The target is a sigma-54 factor interaction domain-containing protein from Planctomycetota.

Target sequence: MSKETDKPELPGTGIRVLIVDDDEAHAQAVAESLERVGYECTVAGSGEKGLSLIEKETYDVVVTDLRMGEIDGLTLLRRTKEELPDAEVILLTGHASVQSALAAGQAGTKRGTGETAQ

Starting minibinder sequence: SRPEIIISFDKKNGEVRVVRNFLPGAPEEEVFILEQLEKIMPVLFRKRNRDTRVRIYFENGRLQIEPV

Predicted complex (target, then binder):
Amino acid sequence: MSKETDKPELPGTGIRVLIVDDDEAHAQAVAESLERVGYECTVAGSGEKGLSLIEKETYDVVVTDLRMGEIDGLTLLRRTKEELPDAEVILLTGHASVQSALAAGQAGTKRGTGETAQ
Amino acid sequence: SRPEIIISFDKKNGEVRVVRNFLPGAPEEEVFILEQLEKIMPVLFRKRNRDTRVRIYFENGRLQIEPV
Repeated sequence: MSKETDKPELPGTGIRVLIVDDDEAHAQAVAESLERVGYECTVAGSGEKGLSLIEKETYDVVVTDLRMGEIDGLTLLRRTKEELPDAEVILLTGHASVQSALAAGQAGTKRGTGETAQ
Repeated sequence: SRPEIIISFDKKNGEVRVVRNFLPGAPEEEVFILEQLEKIMPVLFRKRNRDTRVRIYFENGRLQIEPV
């Protein structure tokens, strides 16, 4: 069916994003810019806060740093798949291991493809 | 002087194209953030699944994303 969406819609309309990163200044800058193009963003400054949020709210995409204090991105990925099976999870870092995880999870465009979270 | 990327998504074939326009000497922090967005935006675009094109850049140290 064709969509009646030639209205001036922003690219992110209807998409909720959780950004989990202990570098809150960078995460907030990304969130603010994504919000200007219609994404609804929430920033969590720790894995613990991120965990709390996925248990209370629904998100379409969770972006998390791979390495964080006590609760790391892999833990968040596992819990997100359990709590929000339709959510896509993106693992980020500046390390080569993050690049490998993102490559393996290239299907991170779909929440139902749990392997994207690996 | 202004690092930028243009990212587009074509829903017909699911392709993402990225064009990078970085000048030498761009602040490392700005480049890092743009590289993170290169990883994030394709997932966001596919989730919405619409033809999309955005320009992402820094203006006076502030990140800007705008449709183009």

All structures are computed rather than measured, as is every judgment of whether a mutation strengthens, weakens or preserves binding.

With Leu44Gln in the binder, predicted binding suffers. Leu44, on the binder's helix, lies against target Leu34, Tyr39 and Val61, whereas the variant cannot be placed reliably on the target. A polar amide is probably a poor match for this hydrophobic patch. The starting design remains the parent.

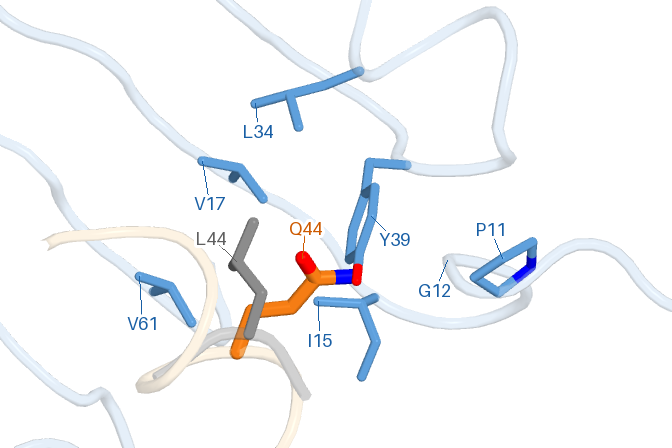
Leu44Gln overlaid on the parent's pose near target Leu34, Tyr39 and Val61, with the old side chain gray, the new one orange and target residues blue. Dashes in these pictures mark polar contacts in a single prediction; only those that persist from model to model count as bonds in the text.

Given Leu44Tyr and Ile65Val together, modelled binding drops, and no dependable pose emerges. Tyrosine may crowd the Leu44 site, while valine may fall short of target Ser33, Leu34 and Val37, which Ile65 reaches from a binder strand. The two effects cannot be separated.

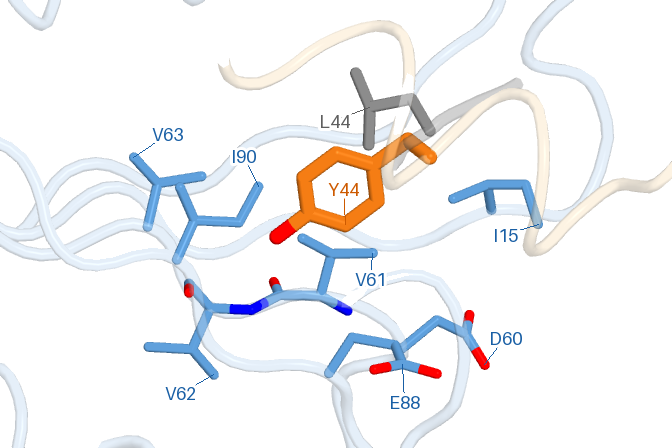
Leu44Tyr overlaid on the parent's pose near target Ile15, Val61, Val63 and Ile90.

Ile40Phe with Lys47Ile is predicted to make the binder bind worse, again leaving its placement uncertain. In the parent's helix, Ile40 rests against target Val63, Ile90 and Leu92, and Lys47 contacts target Ile15 and Asp60 while hydrogen-bonding to the Asp86 backbone. Isoleucine cannot form that bond and phenylalanine may be too bulky, so either could be responsible.

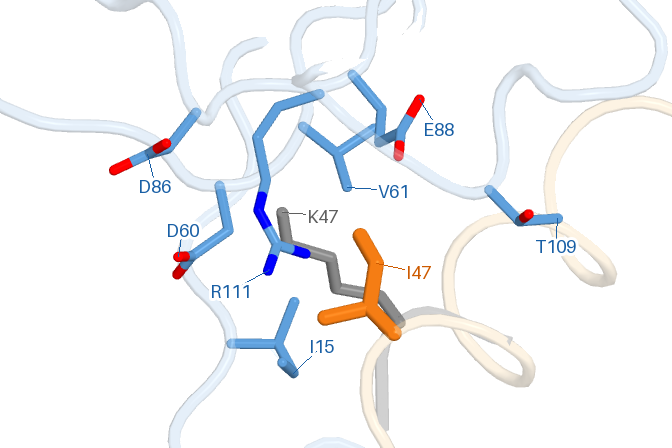
Lys47Ile overlaid on the parent's pose near target Ile15, Asp60 and Asp86.

The Ile65Met variant greatly enhances predicted affinity. Methionine meets the same target residues as isoleucine, Ser33, Leu34 and Val37, and binder Gln36 gains a hydrogen bond to target His26. The longer, unbranched side chain may fit the target helix more closely and let the whole binder settle. This variant becomes the parent.

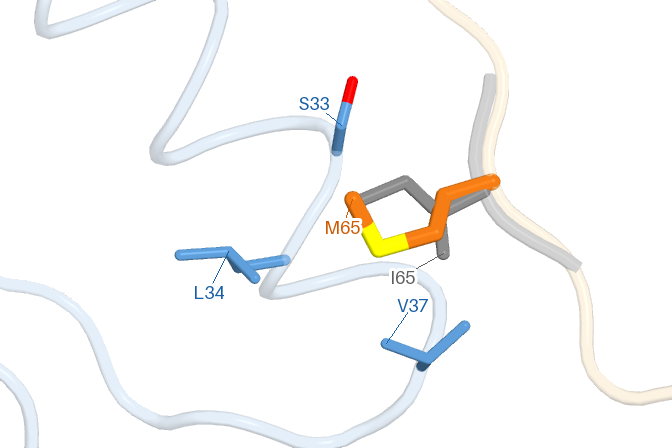
Ile65Met beside target Ser33, Leu34 and Val37.

Under Ile33Gln, the interface is expected to become much weaker. Ile33, on the binder's helix, leans against target His26, and with glutamine the complex has no well-defined arrangement. The imidazole ring seems to prefer a compact nonpolar neighbor to a flexible amide.

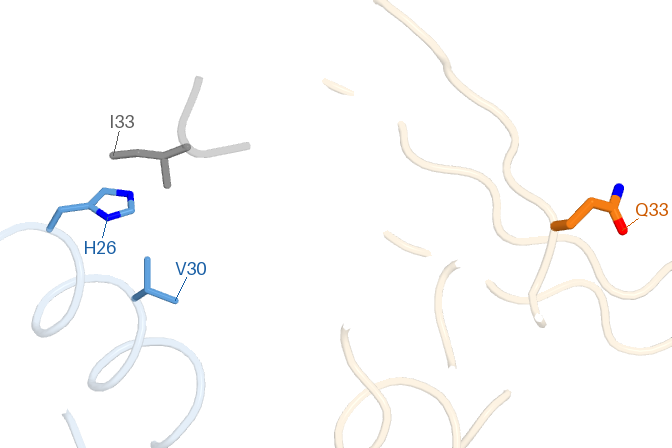
Ile33Gln overlaid on the parent's pose near target His26 and Val30.

The binder is altered by Glu35Leu and Gln64Met, and its predicted grip tightens. On the helix, Glu35 has no persistent partner, whereas Leu35 meets target Val98 and Ala101. On the strand, Gln64 only grazes target Ser33, whereas Met64 lies along target Arg36. The pose shifts: binder Val31 reaches target Leu102, binder Phe32 reaches target His26 and His95, and binder Leu63 loses its backbone hydrogen bond to target Ser33. Added nonpolar contact plausibly helps, though neither mutation can be credited alone. Both pass into the new parent.

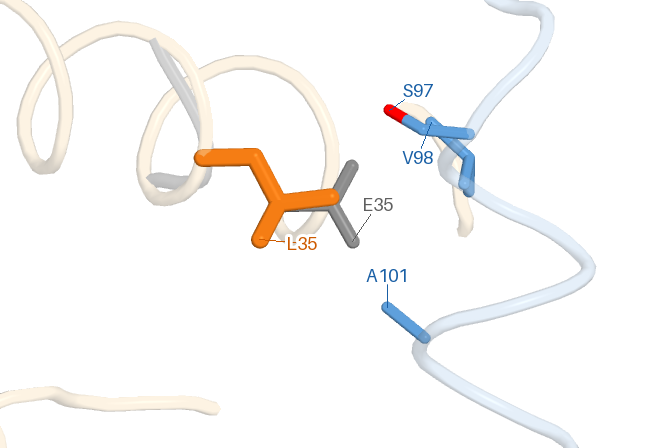
Glu35Leu near target Ser97, Val98 and Ala101, with the previous binder overlaid on the new pose.

With Leu23Ala, predicted binding is essentially unaffected. Leu23 sits in a binder loop and only brushes target Gln106, so losing that contact appears to cost little. The parent is retained.

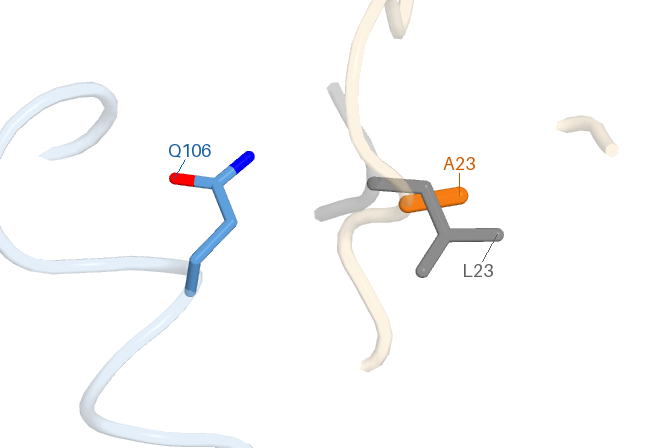
Leu23Ala near target Gln106.

Given Arg17Trp and Leu44Tyr, computed binding drops sharply, and the binder finds no reliable position. Arg17, on a binder strand, makes only marginal contact with target Lys110, while Leu44 covers target Leu34, Tyr39 and Val61. Tyrosine at position 44 has now appeared in two weakened variants, which suggests a poor fit but does not exclude a role for tryptophan.

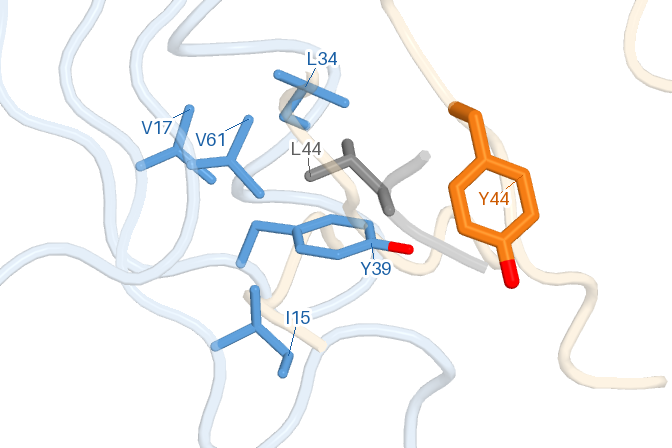
Leu44Tyr, from the variant also carrying Arg17Trp, overlaid on the parent's pose near target Leu34, Tyr39 and Val61.

Thr52Ile is predicted to make the binder bind much worse. Thr52, on a binder strand, touches target Pro11, but isoleucine does not hold this contact. Binder Arg48 also loses its hydrogen bond to the target Leu10 backbone, and new contact between binder Phe22 and target Ala101 does not compensate. The larger, wholly nonpolar residue may unsettle the target's N-terminal loop.

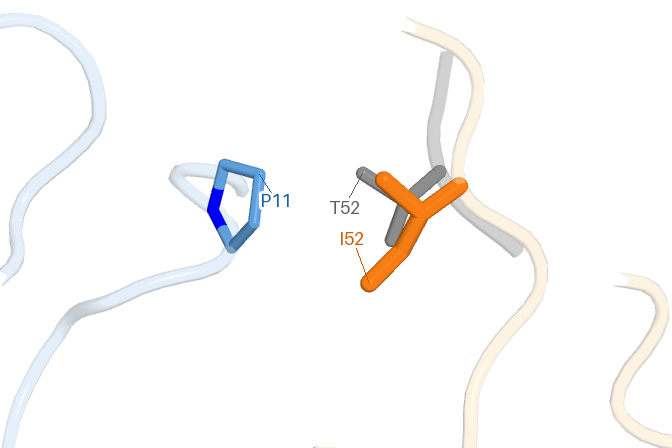
Thr52Ile near target Pro11.

The Phe22Val variant is about neutral for predicted affinity. Phe22, in a binder loop, skims target Ala101 and Gln106, and valine has no lasting contact. The ring appears dispensable in this parent, which stays unchanged.

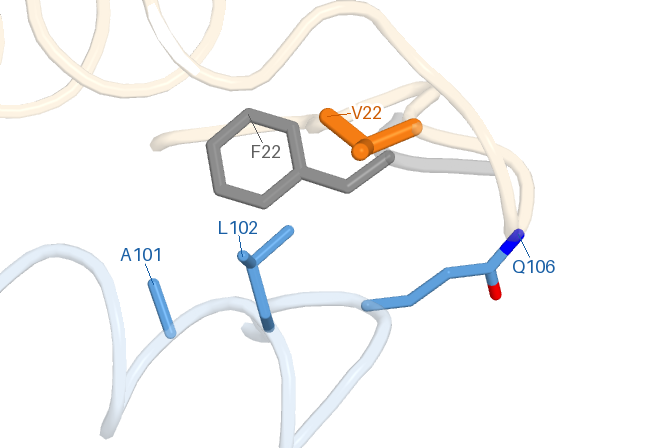
Phe22Val near target Ala101, Leu102 and Gln106.

Under Phe22Ser and Val31Leu, the modelled interface becomes much weaker. Serine gives up the faint contacts of Phe22, while Leu31, on the helix, keeps those of valine with target Val98 and Leu102. Binder Met64 loses contact with target Arg36, although binder Leu63 gains a backbone hydrogen bond to that residue and binder Arg50 gains a salt bridge to target Glu9. The tolerance of Phe22Val casts suspicion on the larger Leu31, but serine could also disturb the loop.

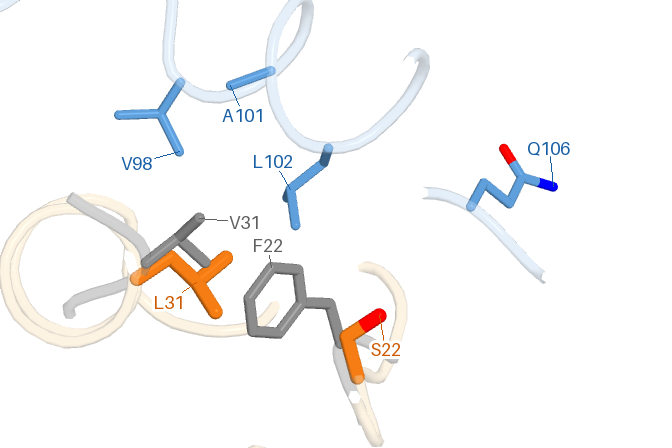
Val31Leu and Phe22Ser near target Val98, Ala101, Leu102 and Gln106.

The binder is altered by Val43Lys, and its predicted grip loosens greatly. Val43, on the helix, nestles against target Val61, Glu88 and Ile90, whereas the variant yields no trustworthy pose. Despite the nearby glutamate, a long charged side chain probably cannot fit this largely nonpolar site.

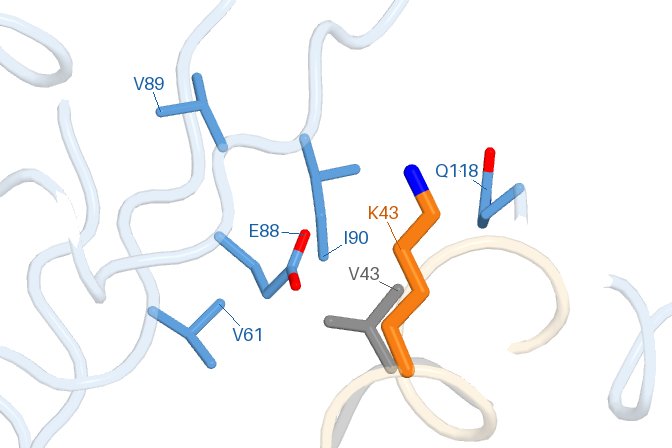
Val43Lys overlaid on the parent's pose near target Val61, Glu88 and Ile90.

With Arg48Ala, predicted binding improves. Arg48, on the helix, hydrogen-bonds to the backbone of target Leu10, Pro11 and Thr13 and touches Pro11, Thr13 and Ile15; alanine keeps only the Ile15 contact. Binder Arg50, however, now lies against target Pro11 and hydrogen-bonds to its backbone, so removing one arginine may let its neighbor engage the loop more favorably. The gain comes even though binder Phe32 leaves target His26 and binder Arg17 approaches the like-charged target Arg111. This variant becomes the parent.

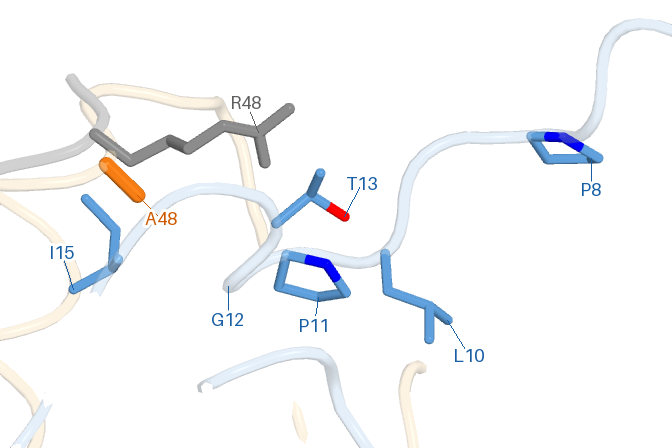
Arg48Ala near target Leu10, Pro11, Thr13 and Ile15.

Given Lys39Arg, computed binding stays about level. Lys39, on the helix, grazes target Ile90 and Thr93, while arginine hydrogen-bonds to the target Leu91 backbone. Binder Arg17 also moves away from target Arg111. These seemingly favorable changes bring no clear benefit, and the mutation is not kept.

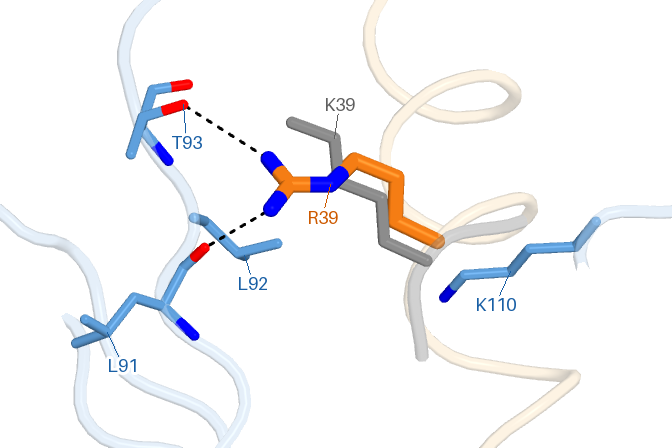
Lys39Arg near target Leu91, Leu92 and Thr93.

Arg50Asn is expected to make the binder bind much worse. From a binder loop, Arg50 forms a salt bridge with target Glu9, lies against Pro11 and Thr13, and hydrogen-bonds to their backbones. Short, neutral asparagine keeps none of this, and restored contact between binder Phe32 and target His26 does not offset the loss. With Arg48 gone, Arg50 is probably the main anchor for this target loop.

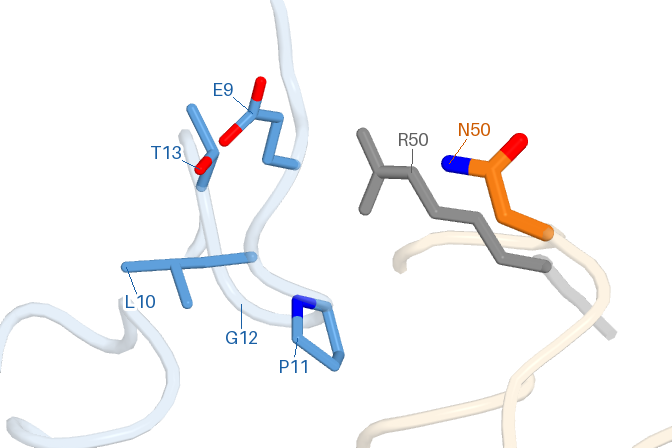
Arg50Asn near target Glu9, Pro11 and Thr13.

The Leu35Arg variant leaves predicted affinity about the same and is not carried forward. Arginine abandons the contacts of leucine with target Val98 and Ala101, binder Val31 loses target Leu102, and binder Arg17 separates from target Arg111. The Leu35 contacts thus seem inessential, and the earlier paired gain may owe more to Met64 or to removing Glu35.

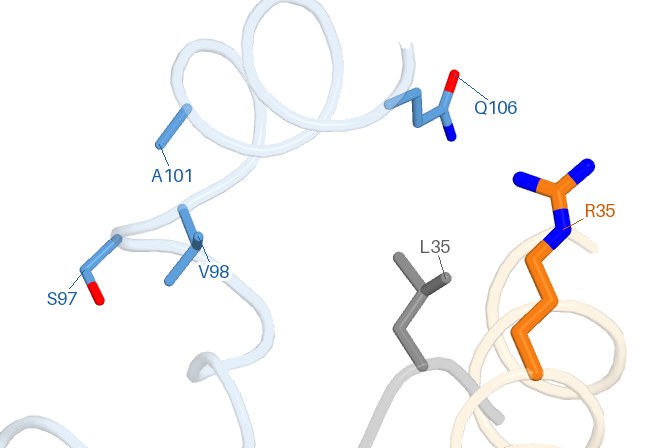
Leu35Arg near target Val98 and Ala101.

Under Leu23Pro and Ile33Phe, the modelled interface becomes much weaker. Proline loses the slight contact with target Gln106, while Phe33 keeps target His26 and adds Val30. The contacts do not explain the decline; proline may distort the binder loop, or the aromatic ring may strain the fit of the helix.

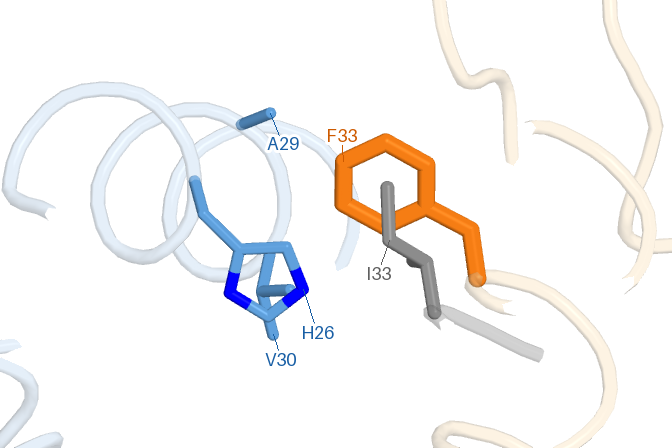
Ile33Phe near target His26, Ala29 and Val30.

The binder is altered by Gln36Glu and Leu37Asn, and its predicted grip loosens greatly, leaving no settled pose. In the parent's helix, Gln36 hydrogen-bonds to target His26 and touches Leu92, while Leu37 lightly meets target Val30. Glutamate puts a charge beside a hydrophobic residue and asparagine may destabilize the helix, but their contributions are unresolved.

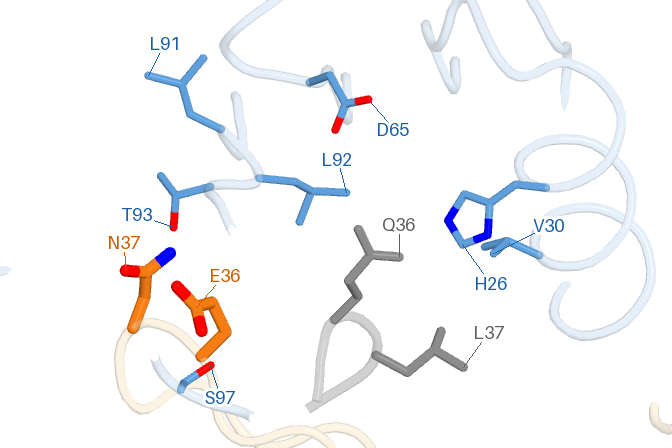
Gln36Glu and Leu37Asn overlaid on the parent's pose near target His26, Val30 and Leu92.

The best design carries Glu35Leu, Arg48Ala, Gln64Met and Ile65Met. It is predicted to bind far better than the starting design, with a confidently modelled interface.

Final sequence: SRPEIIISFDKKNGEVRVVRNFLPGAPEEEVFILLQLEKIMPVLFRKANRDTRVRIYFENGRLMMEPV

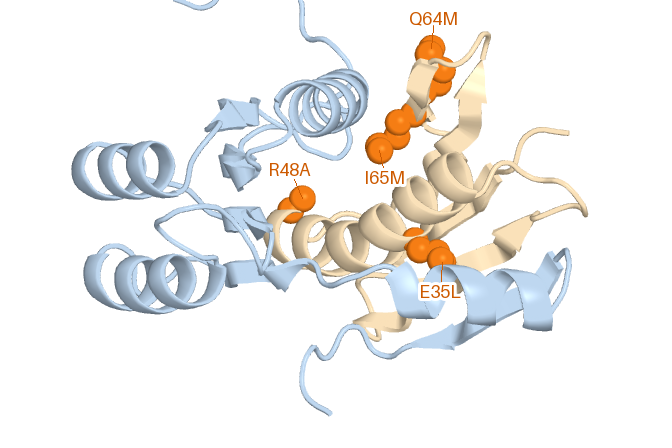
The final complex, with the target pale blue, the binder pale orange and side chains that differ from the start shown as orange spheres.

The predictions favor a binder helix that presents aliphatic Ile40, Val43 and Leu44 to the target surface formed by Leu34, Tyr39, Val61, Val63, Ile90 and Leu92. They also favor binder Ile33 and Gln36 beside target His26, and binder Lys47 within reach of the target Asp86 backbone, although Ile40, Gln36 and Lys47 were changed only in pairs. Methionine at binder position 65 suits target Ser33, Leu34 and Val37, and Met64 may help against target Arg36. The target's N-terminal loop appears best served by binder Arg50, with a small residue at 48 and threonine at 52. The final model also pairs the backbone of binder Val16 and Val18 with target Gly112 and Lys110, a feature no variant isolates.

Binder positions 22, 23, 35 and 39 each tolerate the single substitution tried at that stage. The predictions argue against glutamine at 33 or 44, lysine at 43, asparagine at 50 and isoleucine at 52 and, less certainly, against bulkier side chains at 31, 33, 40 and 44.